# Side-chain changes in a minibinder against a DUF2288 domain-containing protein

The target was a DUF2288 domain-containing protein from Gammaproteobacteria.

Target sequence: MSQQAPDPKDPQLLRQKLALETARIGWRELEAHHARGVVVQVADQLDLVEVAMQLISDNKPQFEAWLASGEIGPVADADAHTWHHESAAVWALVVAPWVLVQQRGENEAAGKPASARLQ

Starting binder sequence: SAEEEIRRQFRANARILYEEFLENMREAKSPEERERIVERYERRLDIAEVFYRFQLERARRQQ

A model of the two together, with the target as the first chain:
């Protein structure tokens, strides 16, 4: 006898998983994703993991609201240009097909660098 | 052109969503589960279309 299929994962556990999967990535490593149009920039005041949770939940109204307010959107050409030339890094979190990126995160490192790479 | 590239990007993203949909449908075990999979695919495609339209409108305003 088999038990029932497990329920969808606890949202708290999903949040923890997403937080662990968030990584500091050099922008140049994401330029191919940017060229494919799947990079979504997330404003510094938003919680990157919360945005990912809403995308996983298929929350279209929230996604539309964030786009309308400018709190999320494609990476601006000027920012992509600057990040390329400065070899900048961003916080990145993948929610296929999307790659969410956010600049902030790193300045909160009370003296400790976050050195996560795609390696 | 910018618009052609944005359209190509949307088609690539929609293909990823469609392949995920087909995979989920192959694993579905009941008519109810199939219905949920269809509804989720439609919602995810809707979000991709929202982002696509946003990019198109931005590109057109820069012309």
């Amino acid at each position: 006898m088999s038990q029932q299929a497990p329920d969808p994962k606890d949202p708290q556990l999903l949040r923890q998983k997403l937080a662990l999967e968030t990584a500091r990535i050099g922008w140049r490593e994401l330029e191919a994703h940017h060229a494919r149009g799947v990079v979504v920039q997330v404003a510094d005041q938003l919680d990157l993991v919360e945005v990912a949770m809403q995308l996983i939940s298929d929350n279209k109204p929230q996604f539309e609201a964030w786009l309308a307010s400018g709190e999320i959107g494609p990476v601006a050409d000027a920012d992509a240009h600057t990040w390329h030339h400065e070899s900048a890094a961003v916080w990145a979190l993948v929610v296929a097909p999307w790659v969410l990126v956010q600049q902030r995160g790193e300045n909160e490192a009370a003296g400790k660098p976050a050195s996560a790479r795609l390696q | 052109s910018a618009e052609e590239e944005i359209r190509r990007q949307f088609r690539a993203n929609a293909r990823i969503l469609y392949e995920e949909f087909l995979e989920n449908m192959r694993e579905a075990k009941s008519p109810e589960e199939r219905e949920r999979i269809v509804e989720r695919y439609e919602r995810r495609l809707d979000i991709a279309e929202v982002f696509y339209r946003f990019q198109l409108e931005r590109a057109r305003r820069q012309q």

Every outcome below was computed from a predicted structure of the interface, and nothing was measured.

## Around target D58

Step 1 made R43Q and R44K in binder helix 2. R43 had formed a salt bridge with target D58, and R44 a hydrogen bond to the backbone of target A96. The pair was predicted to be deleterious. Q43 still lay against D58 but could not pair with its charge, K44 lost the hydrogen bond, and the salt bridge from binder R40 to D58 also disappeared. Leaving this aspartate without positive partners was a likely cost.

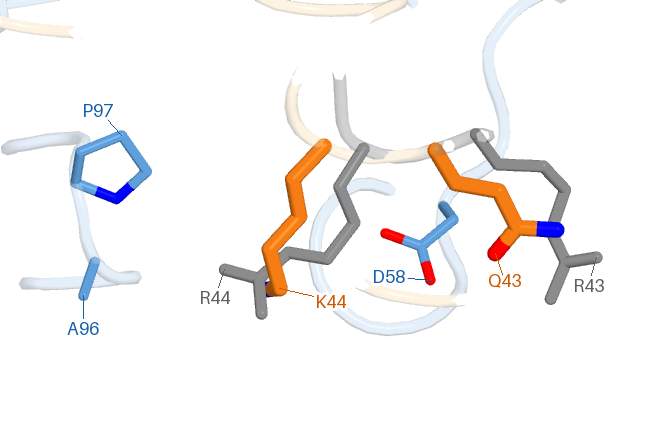
Close-up of R43Q and R44K with target D58, A96 and P97, showing old side chains in gray, new ones in orange and target residues in blue. Dashes in these pictures mark polar contacts in a single prediction; the text follows the consensus of the predictions, so the two can differ.

Step 2 replaced the same arginines, the partners of target D58 and A96, through R43Y and R44K. The predicted effect was strongly deleterious. Y43 rested against target L55, I56 and D58, while K44 kept the backbone hydrogen bond. D58 again lost its salt bridges and now lay near binder D46, so repulsion between the acids may have deepened the penalty.

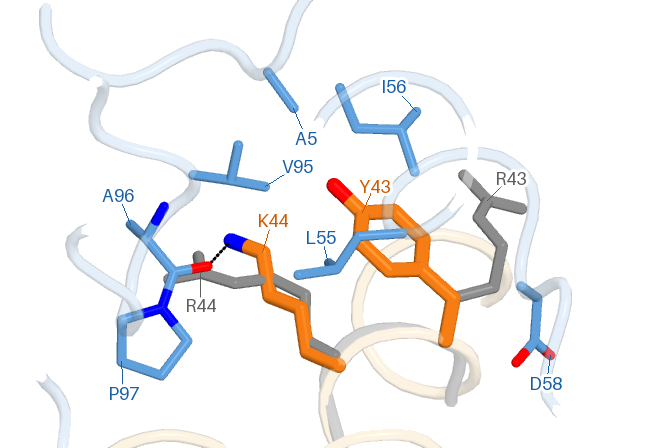
R43Y and R44K near target L55, I56, D58, A96 and P97, with the old binder laid onto the new pose.

## Target P74 and the A35–G37 segment

Step 3 combined S30G, in a binder loop with no persistent target contact, and F54V in helix 2, where the ring had covered target L67 and P74. Together they were predicted to be deleterious. V54 reached only L67, and binder V50 lost target F63, although binder N13 gained target P97. Valine was probably too short to span the nonpolar patch, but an effect of the more flexible glycine could not be excluded.

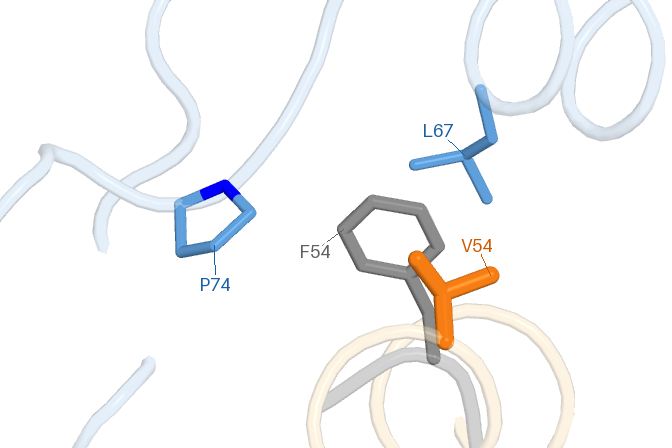
F54V beside target L67 and P74.

Step 4 introduced Q9V in helix 1 and Q55R in helix 2. Q9 had hydrogen-bonded to the backbone of target A35 and touched target R36 and G37, while Q55 had touched target P74. The prediction was deleterious. R55 stayed on P74 and V9 on R36 and G37, but the valine side chain could not form the hydrogen bond, a plausible source of the loss.

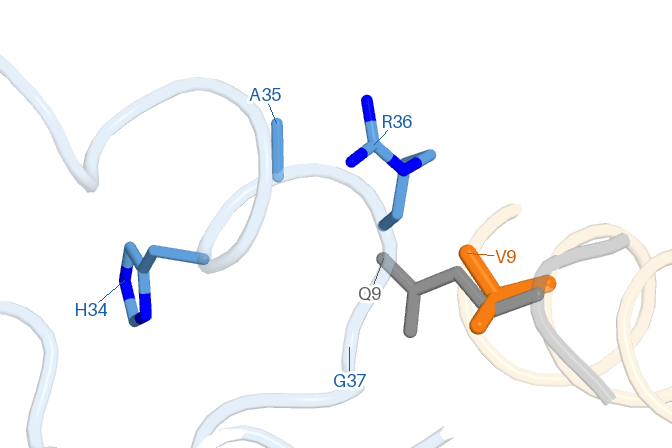
Q9V with target H34, A35, R36 and G37.

Step 5 made Q55W and R58Q at helix 2 positions that had both leaned on target P74. This was predicted to be beneficial, and the variant replaced the starting design as the current lead. W55 lay against target V40, G73 and P74 and hydrogen-bonded to the backbone of target G37. Binder Q58 had no lasting contact, binder D46 drew back from target K60, and binder I47 and V50 left target F63. Tryptophan, offering both a broad ring and an NH donor, probably outweighed these losses, though it was not tested alone.

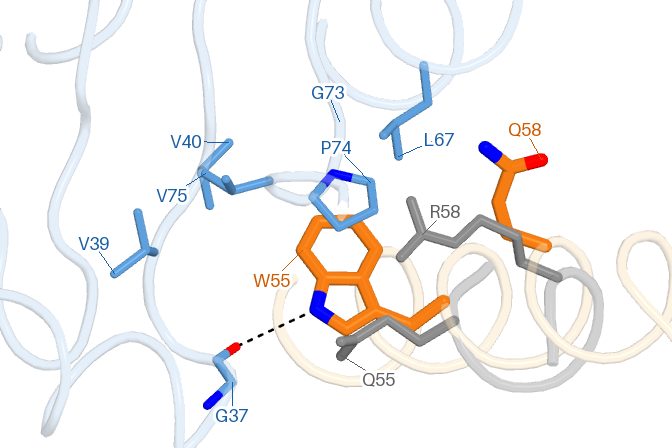
Q55W and R58Q with target G37, V40, L67, G73 and P74.

## The middle of binder helix 2 and its neighbours

Step 6 applied I47Y and F51V to the current lead. I47 had touched target L55, D58 and K60, and F51 had sat among target V40, L55, F63, L67 and W98. The combination was predicted to be strongly deleterious. The binder could not be placed reliably, so its new contacts were unknown. Valine may have left the hydrophobic pocket underfilled, or tyrosine may have crowded its rim.

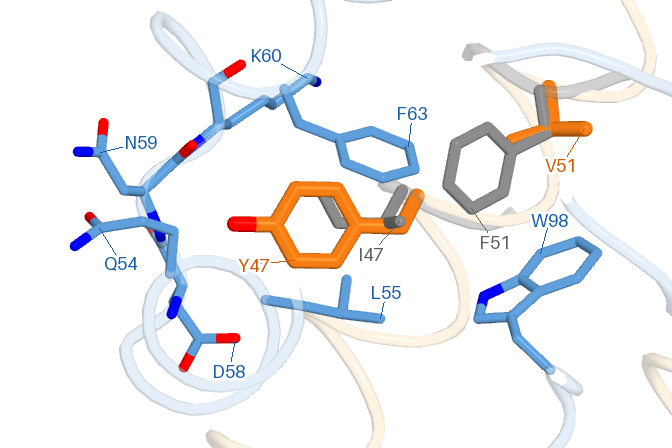
I47Y and F51V with target L55, D58, K60, F63 and W98.

Step 7 paired Q9M with F54Y. Q9 had supplied the hydrogen bond to target A35, and F54 had contacted target L67 and P74. A deleterious effect was predicted. Y54 kept the same neighbours, while M9 lay along target A35, R36 and G37 without the hydrogen bond. As with valine, nonpolar contact seemed a poor substitute for the glutamine amide, although the tyrosine hydroxyl might also have carried a cost.

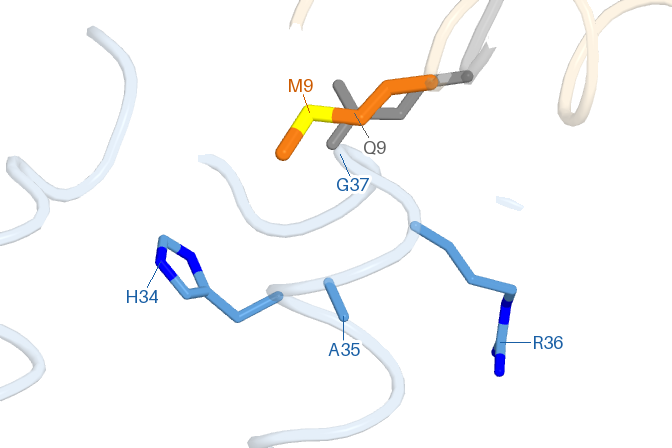
Q9M alongside target H34, A35, R36 and G37.

In step 8, E20S altered a helix 1 residue with no regular target partner, and V50R one that had nestled against target K60 and E64. The result was predicted to be strongly deleterious. No dependable model of the complex emerged. Arginine might in principle have paired with E64, but it was perhaps too bulky for the site or too close to the positive K60.

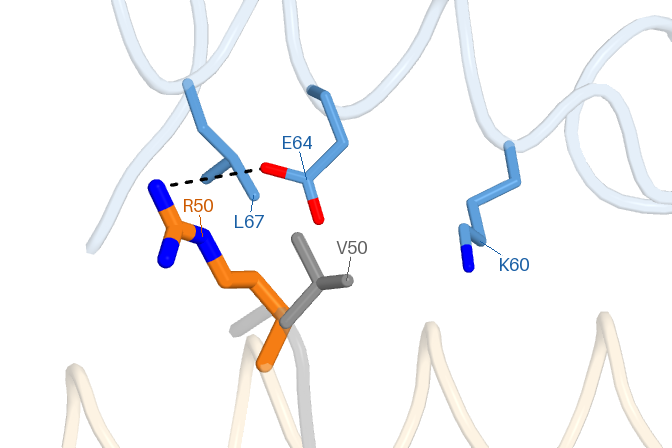
V50R with target K60, E64 and L67.

Step 9 tested R43Q, at the salt bridge to target D58, with V50A, at the contact with target K60 and E64. These changes were predicted to be highly deleterious. The binder's placement was uncertain, but removing a charge pair while shrinking a nonpolar side chain could have deprived helix 2 of support.

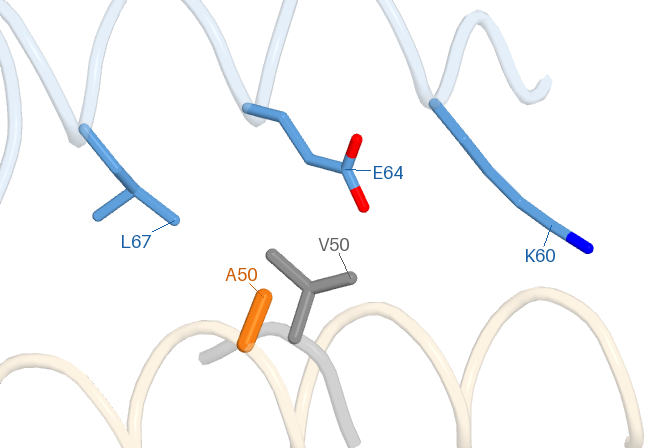
V50A beside target K60, E64 and L67.

Step 10 comprised L17V and D46L. L17, in helix 1, had rested on target P97, whereas D46 had only grazed target K60. The predicted outcome was strongly deleterious, with no trustworthy contacts to explain it. Valine, being shorter and less suited to helices than leucine, may have failed to reach P97, but the loss of the aspartate could also have mattered.

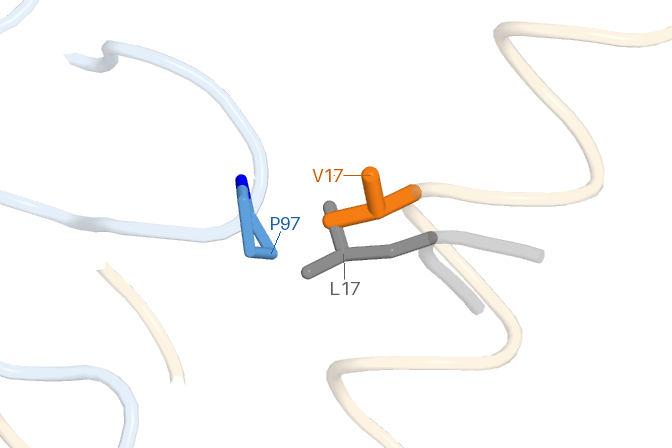
L17V next to target P97.

## Target W98 and the surrounding surface

Step 11 made N13V in helix 1 and R40K in helix 2. In the current lead, N13 had hydrogen-bonded to the backbone of target R36, and R40 had only marginal contact with target D58. The pair was predicted to be beneficial, and both changes were carried forward. V13 traded the hydrogen bond for contact with target W98. K40 lay against D58, formed a salt bridge with it and hydrogen-bonded to the backbone of target I56. The gain could have come from nonpolar cover of the tryptophan, a better-placed positive charge, or both.

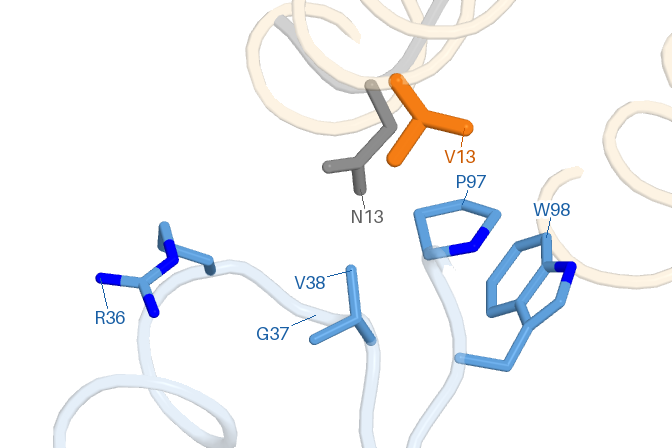
N13V with target R36, G37, V38, P97 and W98.

Step 12 brought in A48E and F54M. A48 had faced target W98, and F54 had spanned target L67 and P74. A strongly deleterious effect was predicted, and the model gave no reliable bound arrangement. Partly burying a carboxylate against the tryptophan was one possible cause, and exchanging a rigid ring for a flexible chain was another.

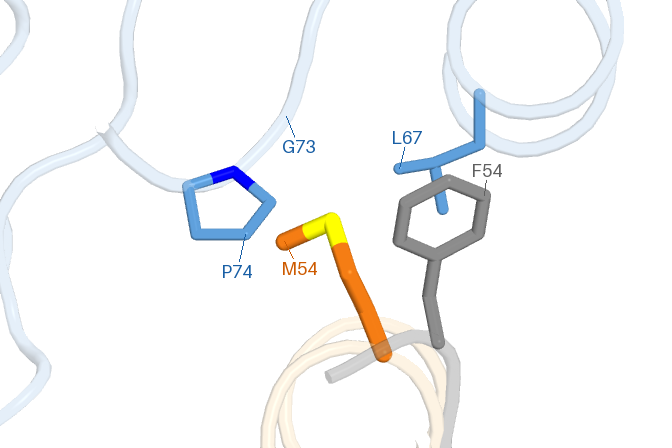
F54M with target L67, G73 and P74.

Step 13 combined R44K, at the hydrogen bond to the backbone of target A96, with A48M, at the contact with target W98. This was predicted to be beneficial, and the variant became the current lead. K44 gave up the hydrogen bond and merely brushed target D58. M48 lay against W98, which binder F10 now also touched. Fuller nonpolar enclosure of the tryptophan seemed the likelier explanation, although the changes were not separated.

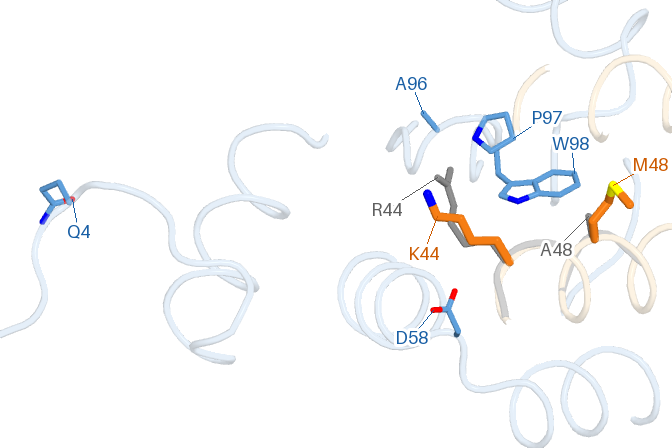
R44K and A48M with target D58, A96, P97 and W98.

Step 14 made V13I and I16L in helix 1, where V13 had contacted target W98 and I16 had skimmed target P97. The pair was predicted to be neutral, and the current lead was retained. I13 reached target V38 as well as W98, L16 had no consistent partner, and binder W55 lost its hydrogen bond to target G37. The gains and losses may have cancelled.

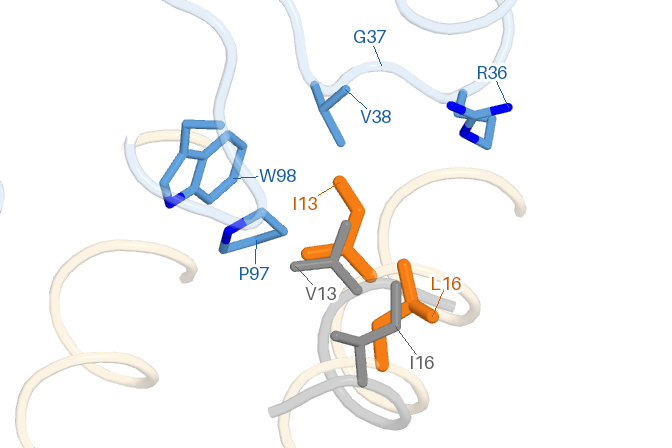
V13I and I16L with target G37, V38, P97 and W98.

Step 15 introduced Q9A and I47Q. Q9 had been hydrogen-bonded to target A35, and I47 had lain against target D58 and K60. The prediction was strongly deleterious. A9 scarcely reached the target, whereas Q47 touched target F63 and hydrogen-bonded to target W98 and the backbone of target L55. Binder V50 regained F63, but binder V13 lost W98, and binder K40 lost its hydrogen bond to target I56 and its close fit against D58. The new polar bonds apparently did not repay the disruption of established contacts.

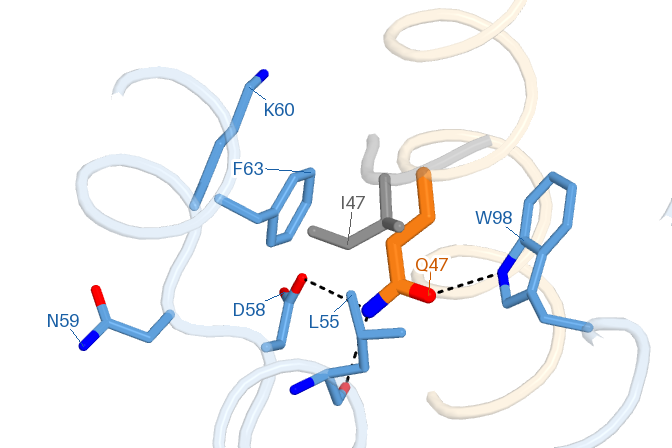
I47Q with target L55, D58, K60, F63 and W98.

Step 16 applied R43F to the salt-bridge partner of target D58 and F54W to the ring on target L67 and P74. The changes were predicted to be highly deleterious. The complex could not be modelled with confidence. Loss of the positive charge, an oversized ring at position 54, or both may have been responsible.

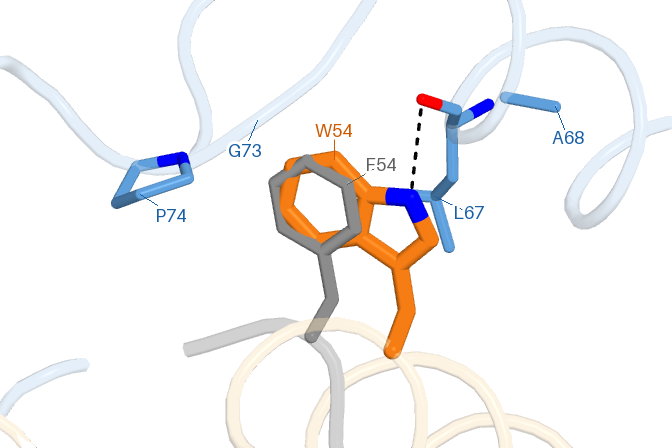
F54W with target L67, A68, G73 and P74.

## The interface as a whole

The best design was the lead from step 13, carrying N13V, R40K, R44K, A48M, Q55W and R58Q. Together these changes were predicted to be strongly beneficial relative to the start, and the interface was modelled with confidence.

Final binder sequence: SAEEEIRRQFRAVARILYEEFLENMREAKSPEERERIVEKYERKLDIMEVFYRFWLEQARRQQ

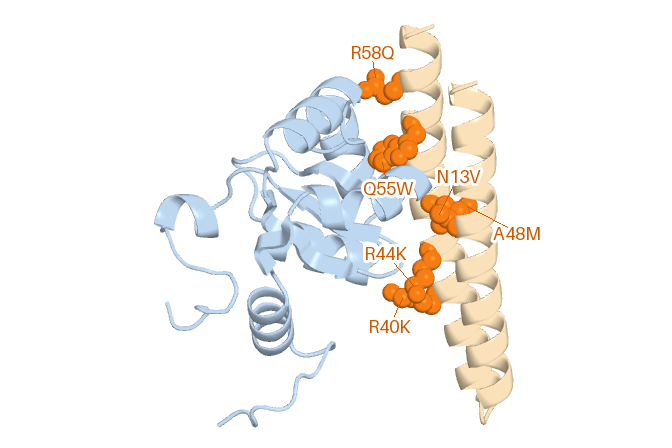
The whole final complex, with the target in pale blue, the binder in pale orange and side chains that differ from the start as orange spheres.

The predictions favored a nonpolar centre, with binder F51 among target V40, L55, F63, L67 and W98, flanked by aliphatic binder I47 and V50. They favored phenylalanine at binder position 54, over target L67 and P74, and tryptophan at 55, where it added surface contact and a backbone hydrogen bond. Target W98 was best served by nonpolar binder F10, V13 and M48, and target P97 by binder L17. At the edges, the preferred binder residues were positive K40 and R43 beside target D58, and Q9 as a donor to the backbone of target A35.

Because changes always came in pairs, these individual preferences remained inferences. The predictions disfavored designs that removed the charge at binder position 43, the amide at 9 or the phenylalanine at 54. They also went against designs that shrank binder L17, V50 or F51, or put polar or charged groups at positions 47, 48 or 50.